# Shaping an antibody Fv against an ASCH domain-containing protein

Target, an ASCH domain-containing protein from Bacteria candidate phyla: MIHELKLQPAPFNAITAGTKGIECRLYDEKRQQIQLGDTLIFKRNPELEQTISAEVIGLLRYPTFSALFADFSPQMFGGESVEALEKLIYSFYSKEDEAKFGVLGIRIRLVD

Starting Fv: VH: QITLKESGPTLVKPTQTLTLTCTFSGFSSTLKHKIFSWIRQPPGKALEWLASIVDSGPADYNPSLKSRLTVTKDTSKNQVVLTMTNMDPVDTATYYCARTIIYVFHYWGQGTLVTVSS VL: DIQMTQSPSSLSTSVGDRVTITCRASQDINDDLAWYQQKPGKAPKLLIYDATTLQSGVASRFSGSGSGTDFTFTISSLQPEDVATYFCQQSYIQPLTFGQGTKLEIK

The two are predicted to dock like this:
């Protein structure tokens, strides 16, 4: 299955460089469709013209983003620190939605 | 700059297999990792998504039609090919190819009407 | 599958009038909604994506609003060239599905 995901420039560039190996999202109904072996197409905000193709090689379920970020280095998510990652992610997602859906960590391998 | 054009038969008989080709013009190396889709529109009815493909990887198919559809992409020929088996008069529609950005269709071919009748 | 229901089915109004078309999803689709314009015998043209984002090169009189299940498409001041069928499309989950369309005519 093909999934398109938008990324901010910094995490997008980190995937291109090979340092970001995990993307994270709410485990809502849209993300519940993601399975091992699926194709992710990442698109670079704001122009959405630059793209990267990746394969899903792992699916990690966590109750919170903080719990996920605690288990890996910040570089695996394309961030400088856990604090910076949390500030960014909670600017997109509420704690209420996090409690309702939980979190999905998506392990990726570049396809090119 | 990028254009898409559908080609293939405009009349097929019931039970026959339809093959449509979408050819890209204005191609550049930036077409890698771009999603191409087939969509159809029966006369006077809503659009129906059929399939999407990226590069030469596996295609995604509309589950209601999956058993009848095959989509392939040949980047060396700038082509995406749709094959649909066991055609029926209800499959009469204009068939479009389109390029997808974020599951929305930014670039469309002009469409080709395929009539299925005996 | 997510059903997309548009209202009204058709609309006849005057040049310069404000036009409003609604689209309802059968479940929450966040802001994963697009609006298209289709003229007779032509391919659809993307106007709006992500519920509110105007596609490049599209006139500013077009706008979109809403999230979740209820979405609105607006033409602030109808022009003669806006005569077309308009329809929404959800991009939240596969299969990708379209509204049945709203035919817009000039009185």
């Amino acid at each position: 299955m093909i999934h398109e995901l938008k990324l901010q420039p910094a995490p997008f560039n980190a995937i291109t460089a090979g340092t970001k190996g995990i993307e994270c999202r709410l485990y809502d109904e849209k993300r519940q469709q993601i399975q091992l072996g699926d194709t992710l197409i990442f698109k670079r905000n704001p122009e959405l013209e630059q793209t990267i193709s990746a394969e899903v090689i792992g699916l990690l379920r966590y109750p919170t983003f903080s719990a996920l970020f605690a288990d890996f280095s910040p570089q695996m998510f394309g961030g400088e620190s856990v604090e910076a990652l949390e500030k960014l992610i909670y600017s997109f997602y509420s704690k209420e939605d996090e409690a309702k859906f939980g979190v999905l960590g998506i392990r990726i391998r570049l396809v090119d | 700059q990028i254009t898409l054009k559908e080609s293939g038969p405009t009349l097929v008989k019931p039970t026959q297999t339809l093959t449509l080709t979408c050819t890209f013009s204005g191609f550049s190396s930036t077409l890698k990792h771009k999603i191409f889709s087939w969509i159809r529109q029966p006369p006077g009815k809503a659009l129906e998504w059929l399939a999407s493909i990226v590069d030469s990887g596996p295609a995604d198919y509309n589950p209601s039609l999956k058993s009848r559809l095959t989509v392939t992409k040949d980047t060396s020929k700038n082509q995406v090919v749709l094959t649909m088996t066991n055609m029926d008069p209800v499959d009469t529609a204009t068939y479009y190819c389109a390029r997808t950005i974020i599951y929305v269709f930014h670039y469309w071919g002009q469409g080709t009407l395929v009539t299925v009748s005996s | 599958d997510i059903q997309m229901t548009q209202s009204p089915s058709s609309l006849s109004t005057s040049v310069g009038d404000r036009v409003t078309i609604t689209c309802r999803a059968s479940q929450d689709i966040n802001d994963d909604l697009a609006w298209y314009q289709q003229k007779p015998g032509k391919a659809p043209k993307l106007l709006i994506y992500d519920a509110t984002t105007l596609q490049s090169g599209v006139a500013s009189r077009f706008s979109g609003s809403g999230s979740g299940t209820d979405f609105t498409f607006t033409i602030s001041s109808l022009q003669p060239e806006d005569v077309a069928t308009y329809f929404c499309q959800q991009s939240y989950i596969q299969p990708l599905t379209f509204g049945q369309g709203t035919k817009l005519e000039i009185k």

Residues are numbered sequentially along each chain, not by an antibody convention. The heavy chain covers the target's N-terminus and neighbouring strands, including Ile2, Glu4, Lys6, Ile41 and Lys43. The light chain meets target Met1 and Lys6, plus a helical patch formed by Glu29, Lys30 and Gln33.

All structures and binding effects here are computed, and only experiments could confirm them. Each mutant is compared with the current lead, initially the starting Fv.

## 1. Light-chain I93N

Light-chain I93N is predicted to diminish binding. Isoleucine rests against target Glu29, Lys30 and Gln33, whereas the mutant cannot be placed reliably. These polar target residues have nonpolar stems, which probably suit a hydrocarbon neighbour better than a small amide. The lead is unchanged.

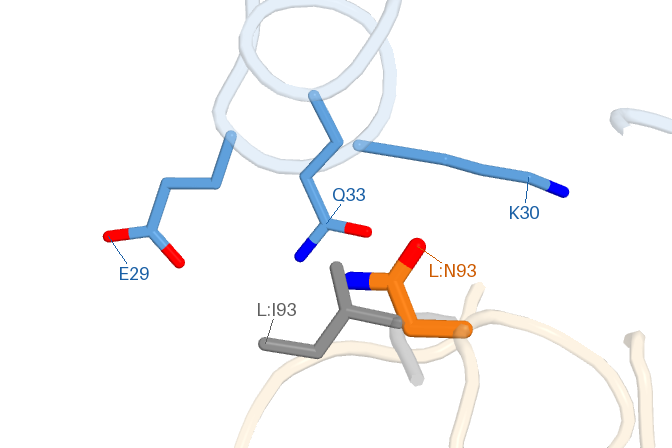
Light-chain I93N, with the old side chain gray, the new one orange, and target Glu29, Lys30 and Gln33 blue. Dashes in these pictures mark polar contacts in a single prediction; the text follows the consensus of the predictions, so the two can differ.

## 2. Heavy-chain K32D and light-chain S91Y

Pairing heavy-chain K32D with light-chain S91Y is expected to hurt badly, and neither is kept. Heavy-chain Lys32 only grazes target Thr51 and Asp112, as light-chain Ser91 does target Lys30. The mutant has no dependable binding geometry. Repulsion from target Asp112 or crowding by the tyrosine could be responsible.

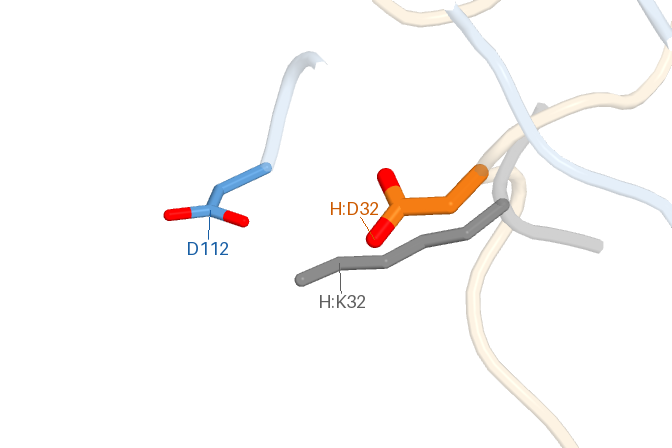
Heavy-chain K32D beside target Asp112.

## 3. Heavy-chain Y103V

Predicted affinity is lower with heavy-chain Y103V, so tyrosine stays. It hydrogen-bonds to the backbone of target Ile2 and lies against target Glu4, which its own backbone also bonds to. The mutant's placement is uncertain, but short, branched valine may lack the reach this position needs.

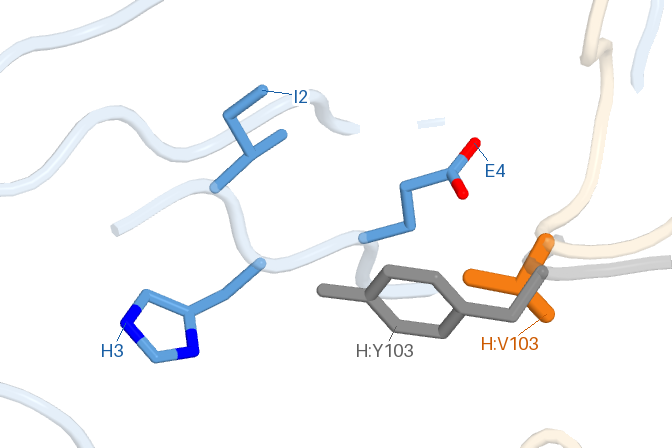
Heavy-chain Y103V with target Ile2, His3 and Glu4.

## 4. Heavy-chain V54T

Heavy-chain V54T is predicted to be advantageous, and this mutant becomes the current lead. Threonine resembles valine in shape and retains its packing on target Ile2 and Ile41. Two hydrogen bonds appear elsewhere, from heavy-chain His33 to target Thr51 and from heavy-chain Ser56 to target Ser53. The benefit may therefore come from how the surrounding loops settle.

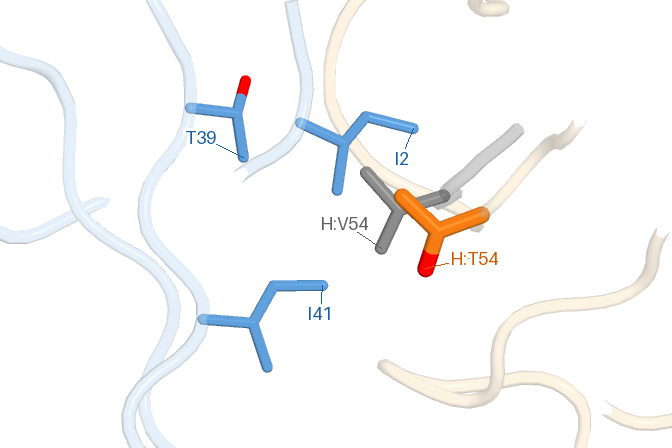
Heavy-chain V54T with target Ile2, Thr39 and Ile41.

## 5. Light-chain D32H and I93L

Together, light-chain D32H and I93L are predicted to be very damaging and are set aside. In the lead, the aspartate forms a salt bridge with target Lys30, while the isoleucine covers the helical patch. No trustworthy pose emerges for the mutant. Mostly neutral histidine would give up the charge pairing, although leucine's different branching could also matter.

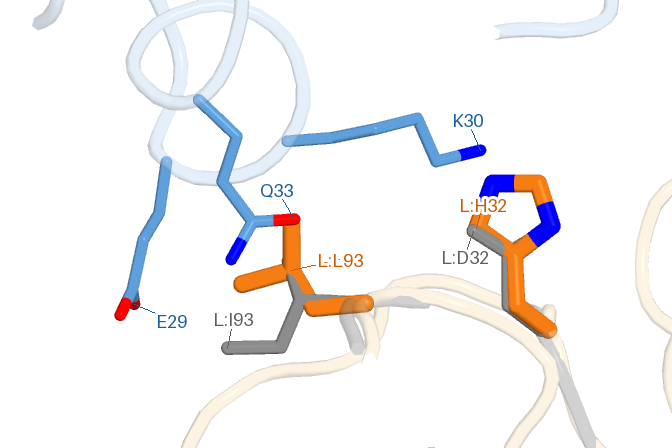
Light-chain D32H and I93L, laid onto the earlier design's pose, with target Glu29, Lys30 and Gln33.

## 6. Heavy-chain T54L and P58K

Heavy-chain T54L and P58K are predicted to boost binding greatly, and both enter the current lead. Leucine, like threonine, sits on target Ile2 and Ile41. Where proline hardly reaches target Ile2, lysine lies along target Met1 and Ile2 and hydrogen-bonds to target Thr39 and the Gly37 backbone.

These additions apparently outweigh two lost contacts, heavy-chain Ile35 with target Ile41 and heavy-chain Ser56 with target Ser53. Lysine's long stem and polar tip offer a plausible explanation, but leucine may share the credit.

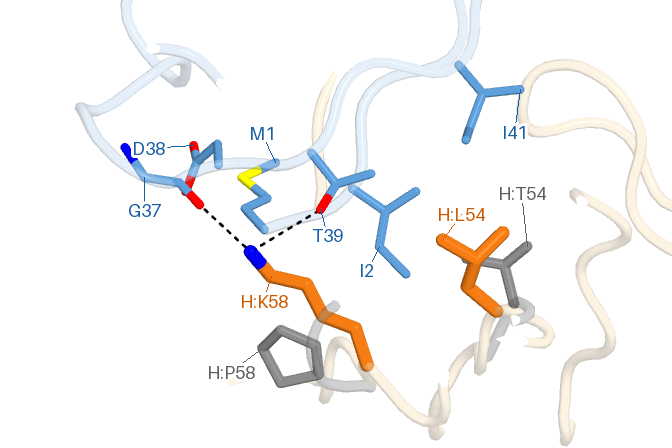
Heavy-chain T54L and P58K with target Met1, Ile2, Gly37, Asp38, Thr39 and Ile41.

## 7. Light-chain Y92E

With light-chain Y92E, predicted affinity is much lower, and the lead stands. Tyrosine leans on target Glu29 and Lys30 and hydrogen-bonds to both backbones. The mutant cannot be positioned with confidence. Glutamate probably sacrifices the ring's broad contact while bringing negative charge near target Asp28 and Glu29.

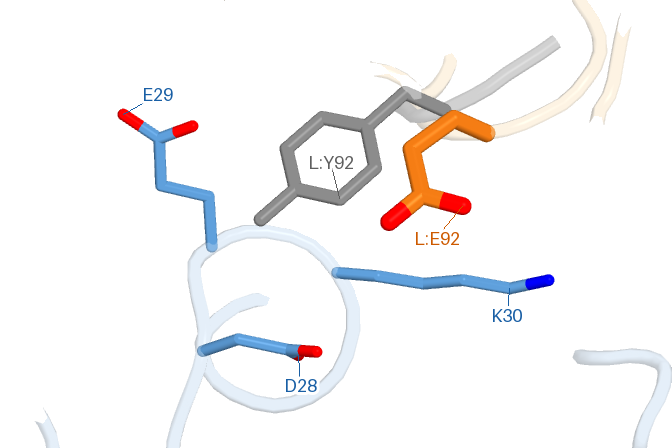
Light-chain Y92E with target Asp28, Glu29 and Lys30.

## 8. Light-chain N30D

Light-chain N30D is predicted to be tolerated, with no gain, and is not adopted. Asparagine only brushes target Asp28, and aspartate makes no lasting contact, as might be expected at the interface's edge. A new hydrogen bond from the heavy-chain Lys32 backbone to target Thr51 brings no evident advantage.

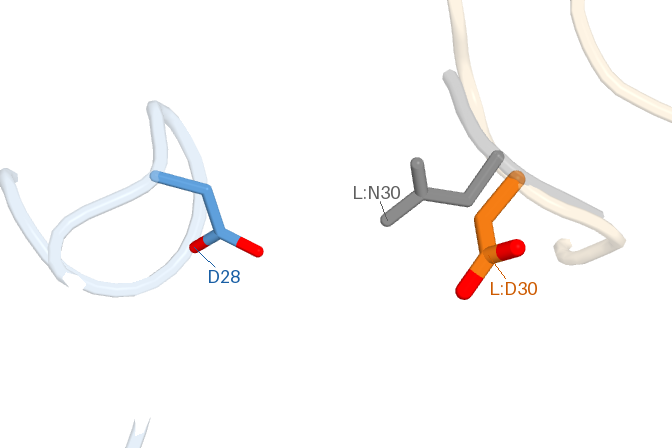
Light-chain N30D beside target Asp28.

## 9. Heavy-chain I102F and light-chain Q94L

Combining heavy-chain I102F with light-chain Q94L is expected to help greatly, and both join the current lead. Phenylalanine keeps isoleucine's backbone hydrogen bond to target Glu4 and its packing on target Glu4, Lys6 and Lys43, and also reaches Leu5. At light-chain position 94, either residue touches target Met1 and bonds through its backbone to target Gln33.

Meanwhile, target Ile2 gains packing from heavy-chain Ile35 and loses its hydrogen bond with heavy-chain Tyr103. The ring's wider coverage is a likely source of the gain, though this pair alone cannot establish that.

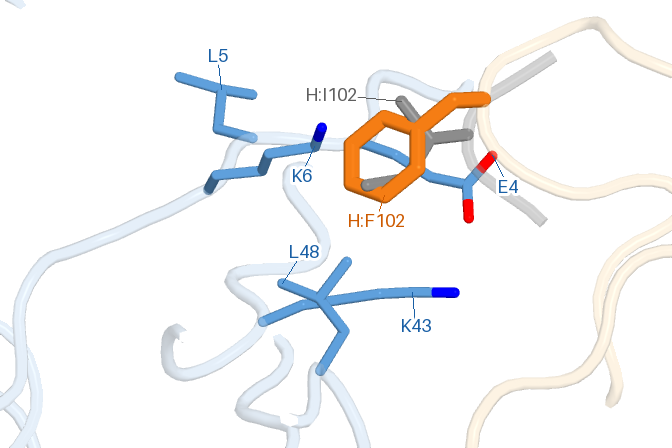
Heavy-chain I102F with target Glu4, Leu5, Lys6, Lys43 and Leu48.

## 10. Heavy-chain L31F and light-chain D32N

Heavy-chain L31F plus light-chain D32N is predicted to diminish binding sharply, so both are dropped. Heavy-chain position 31 gives up only a glancing contact with target Glu49. On the light chain, the salt bridge to target Lys30 fades to a faint touch. Heavy-chain Lys58 also loses its bond to target Gly37. Since asparagine nearly matches aspartate in shape, the missing charge is the main suspect, although phenylalanine may contribute.

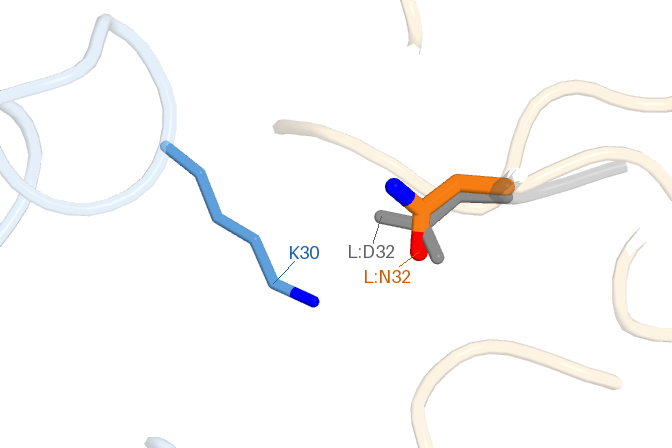
Light-chain D32N beside target Lys30.

## 11. Heavy-chain H33N and D55N

Heavy-chain H33N with D55N is expected to hurt, leaving the lead as it is. Histidine contacts target Ile41, Thr51, Ile52 and Ser53 and hydrogen-bonds to Thr51 and Asp112. The smaller asparagine packs only against target Ile41 and Thr51, bonding to Thr51 and Ser53. Heavy-chain Asp60 also stops packing on target Ile2. Neither residue at heavy-chain position 55 touches the target steadily, so any effect there is presumably indirect.

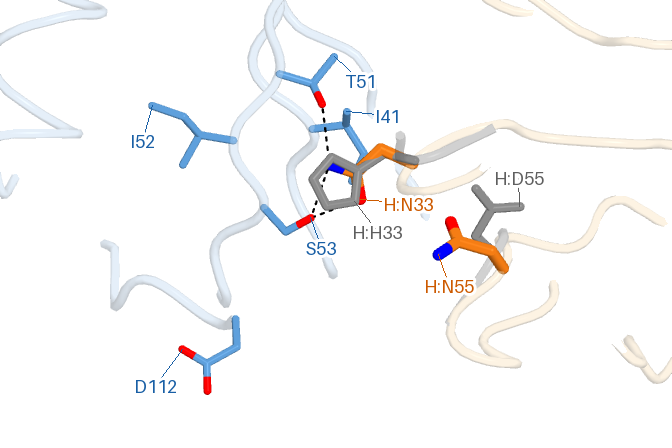
Heavy-chain H33N and D55N with target Ile41, Thr51, Ile52, Ser53 and Asp112.

## 12. Heavy-chain D60P and light-chain I93L

Predicted affinity is far lower for heavy-chain D60P with light-chain I93L, and neither goes forward. The aspartate lies against target Met1 and Ile2 and hydrogen-bonds to the Ile2 backbone, which proline's side chain cannot do. The mutant yields no reliable pose. Light-chain I93L also features in mutant 5, so disturbed packing on the helical patch remains another possible cause.

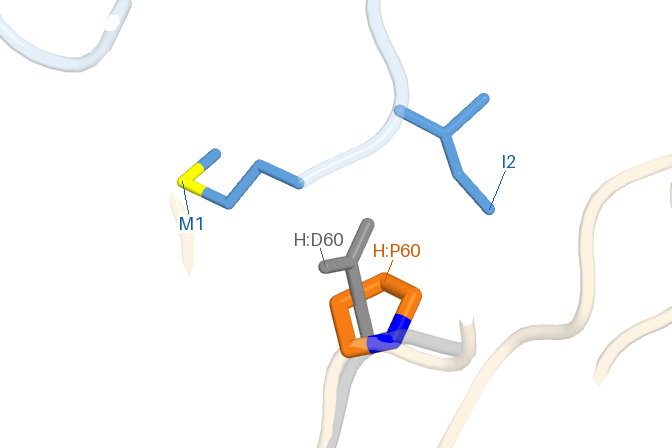
Heavy-chain D60P, laid onto the earlier design's pose, with target Met1 and Ile2.

## 13. Heavy-chain H33N and light-chain I93F

Heavy-chain H33N alongside light-chain I93F is predicted to leave binding about the same, and the lead is retained. Of histidine's contacts, asparagine keeps only packing on target Ile41 and a hydrogen bond to target Thr51. Phenylalanine covers the same helical residues as isoleucine. Target Ile2 regains its bond with heavy-chain Tyr103 but loses packing from heavy-chain Ile35. Comparison with mutant 11 suggests that either heavy-chain D55N is costly there or phenylalanine compensates here.

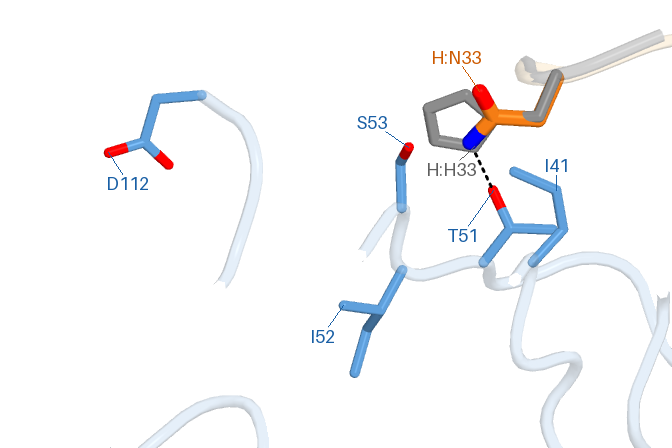
Heavy-chain H33N with target Ile41, Thr51, Ile52, Ser53 and Asp112.

## 14. Heavy-chain I35V and light-chain L94N

The combination of heavy-chain I35V and light-chain L94N is predicted to be damaging and is not kept. Valine, one carbon smaller, scarcely reaches target Ile2 and Glu4, where isoleucine packs. Asparagine preserves leucine's contacts with target Met1 and Gln33, so suspicion falls mainly on valine. New contacts from heavy-chain Lys58 and Tyr103 to the target's N-terminal stretch apparently fail to compensate.

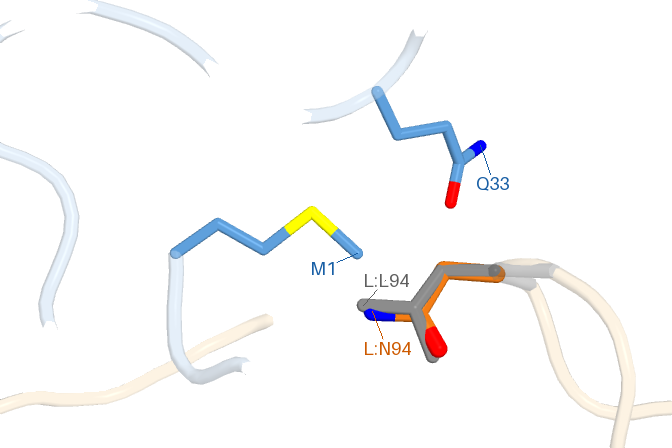
Light-chain L94N with target Met1 and Gln33.

## 15. Heavy-chain Y103K and light-chain D32E

Heavy-chain Y103K and light-chain D32E are predicted to be tolerated together, without displacing the lead. Glutamate maintains the salt bridge to target Lys30, supporting the idea that charge matters there. Heavy-chain Tyr103 now only skims the target's first four residues, and lysine just grazes Glu4, so this position may matter less than in the starting Fv. Heavy-chain Leu54 and Lys58 add packing on target Thr39 and Met1, respectively.

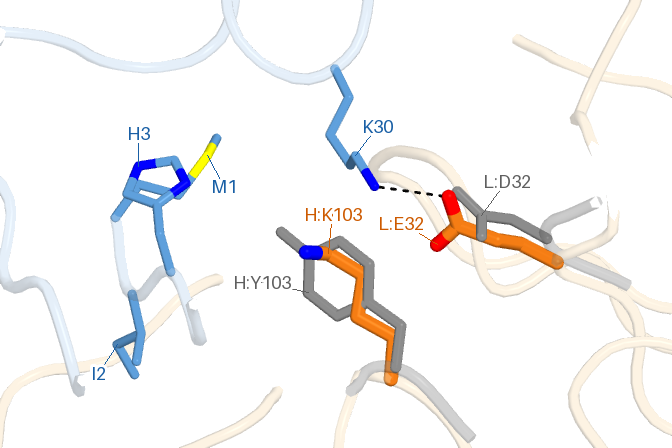
Heavy-chain Y103K and light-chain D32E with target Met1, Ile2, His3 and Lys30.

## 16. Light-chain L94Q

Light-chain L94Q leaves predicted affinity essentially unchanged, and leucine stays. Both residues touch target Met1 and bond to target Gln33 through their backbone, which needs no particular side chain. Because this change undoes half of mutant 9, it points to heavy-chain I102F as the main source of that gain.

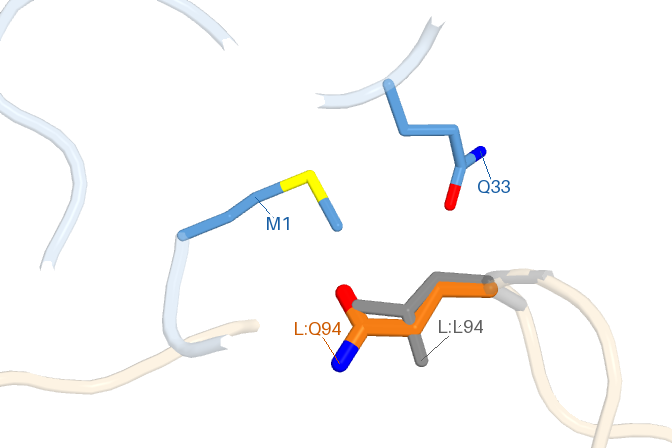
Light-chain L94Q with target Met1 and Gln33.

## What this target wants

The best design is mutant 9, carrying heavy-chain V54L, P58K and I102F and light-chain Q94L relative to the start. Its predicted affinity is much higher than the starting Fv's, and its interface is modelled with confidence.

Final Fv: VH: QITLKESGPTLVKPTQTLTLTCTFSGFSSTLKHKIFSWIRQPPGKALEWLASILDSGKADYNPSLKSRLTVTKDTSKNQVVLTMTNMDPVDTATYYCARTIFYVFHYWGQGTLVTVSS VL: DIQMTQSPSSLSTSVGDRVTITCRASQDINDDLAWYQQKPGKAPKLLIYDATTLQSGVASRFSGSGSGTDFTFTISSLQPEDVATYFCQQSYILPLTFGQGTKLEIK

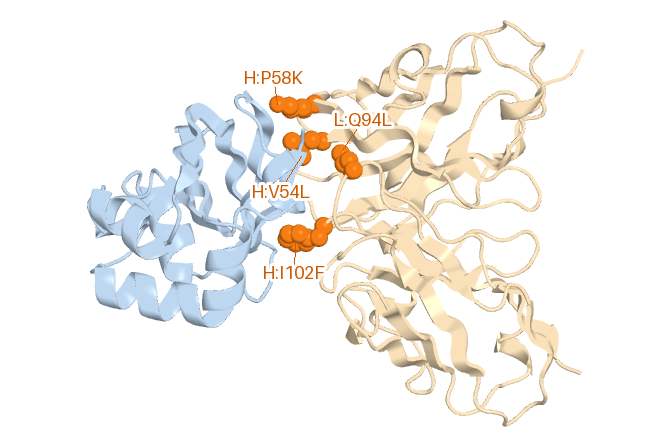
The final complex, with the target pale blue, the binder pale orange and side chains that differ from the start as orange spheres.

Over the target's strands, the predictions favor an aromatic ring at heavy-chain position 102 and the pairing of heavy-chain Leu54 and Lys58, which covers target Ile2 and Ile41 and bonds to the Gly37 backbone. Paired changes also suggest keeping heavy-chain Ile35 for its reach and Asp60 for its hydrogen bond.

At the helical patch, they favor light-chain Tyr92, an acidic residue at light-chain position 32 facing target Lys30, and isoleucine, or possibly phenylalanine, at light-chain position 93. Light-chain position 94 accepts leucine or glutamine.

The predictions argue against light-chain Y92E and I93N and heavy-chain Y103V. Neutralizing light-chain Asp32 also looks unfavorable, as do heavy-chain K32D and D60P and light-chain S91Y and I93L, though each is tested only alongside another change.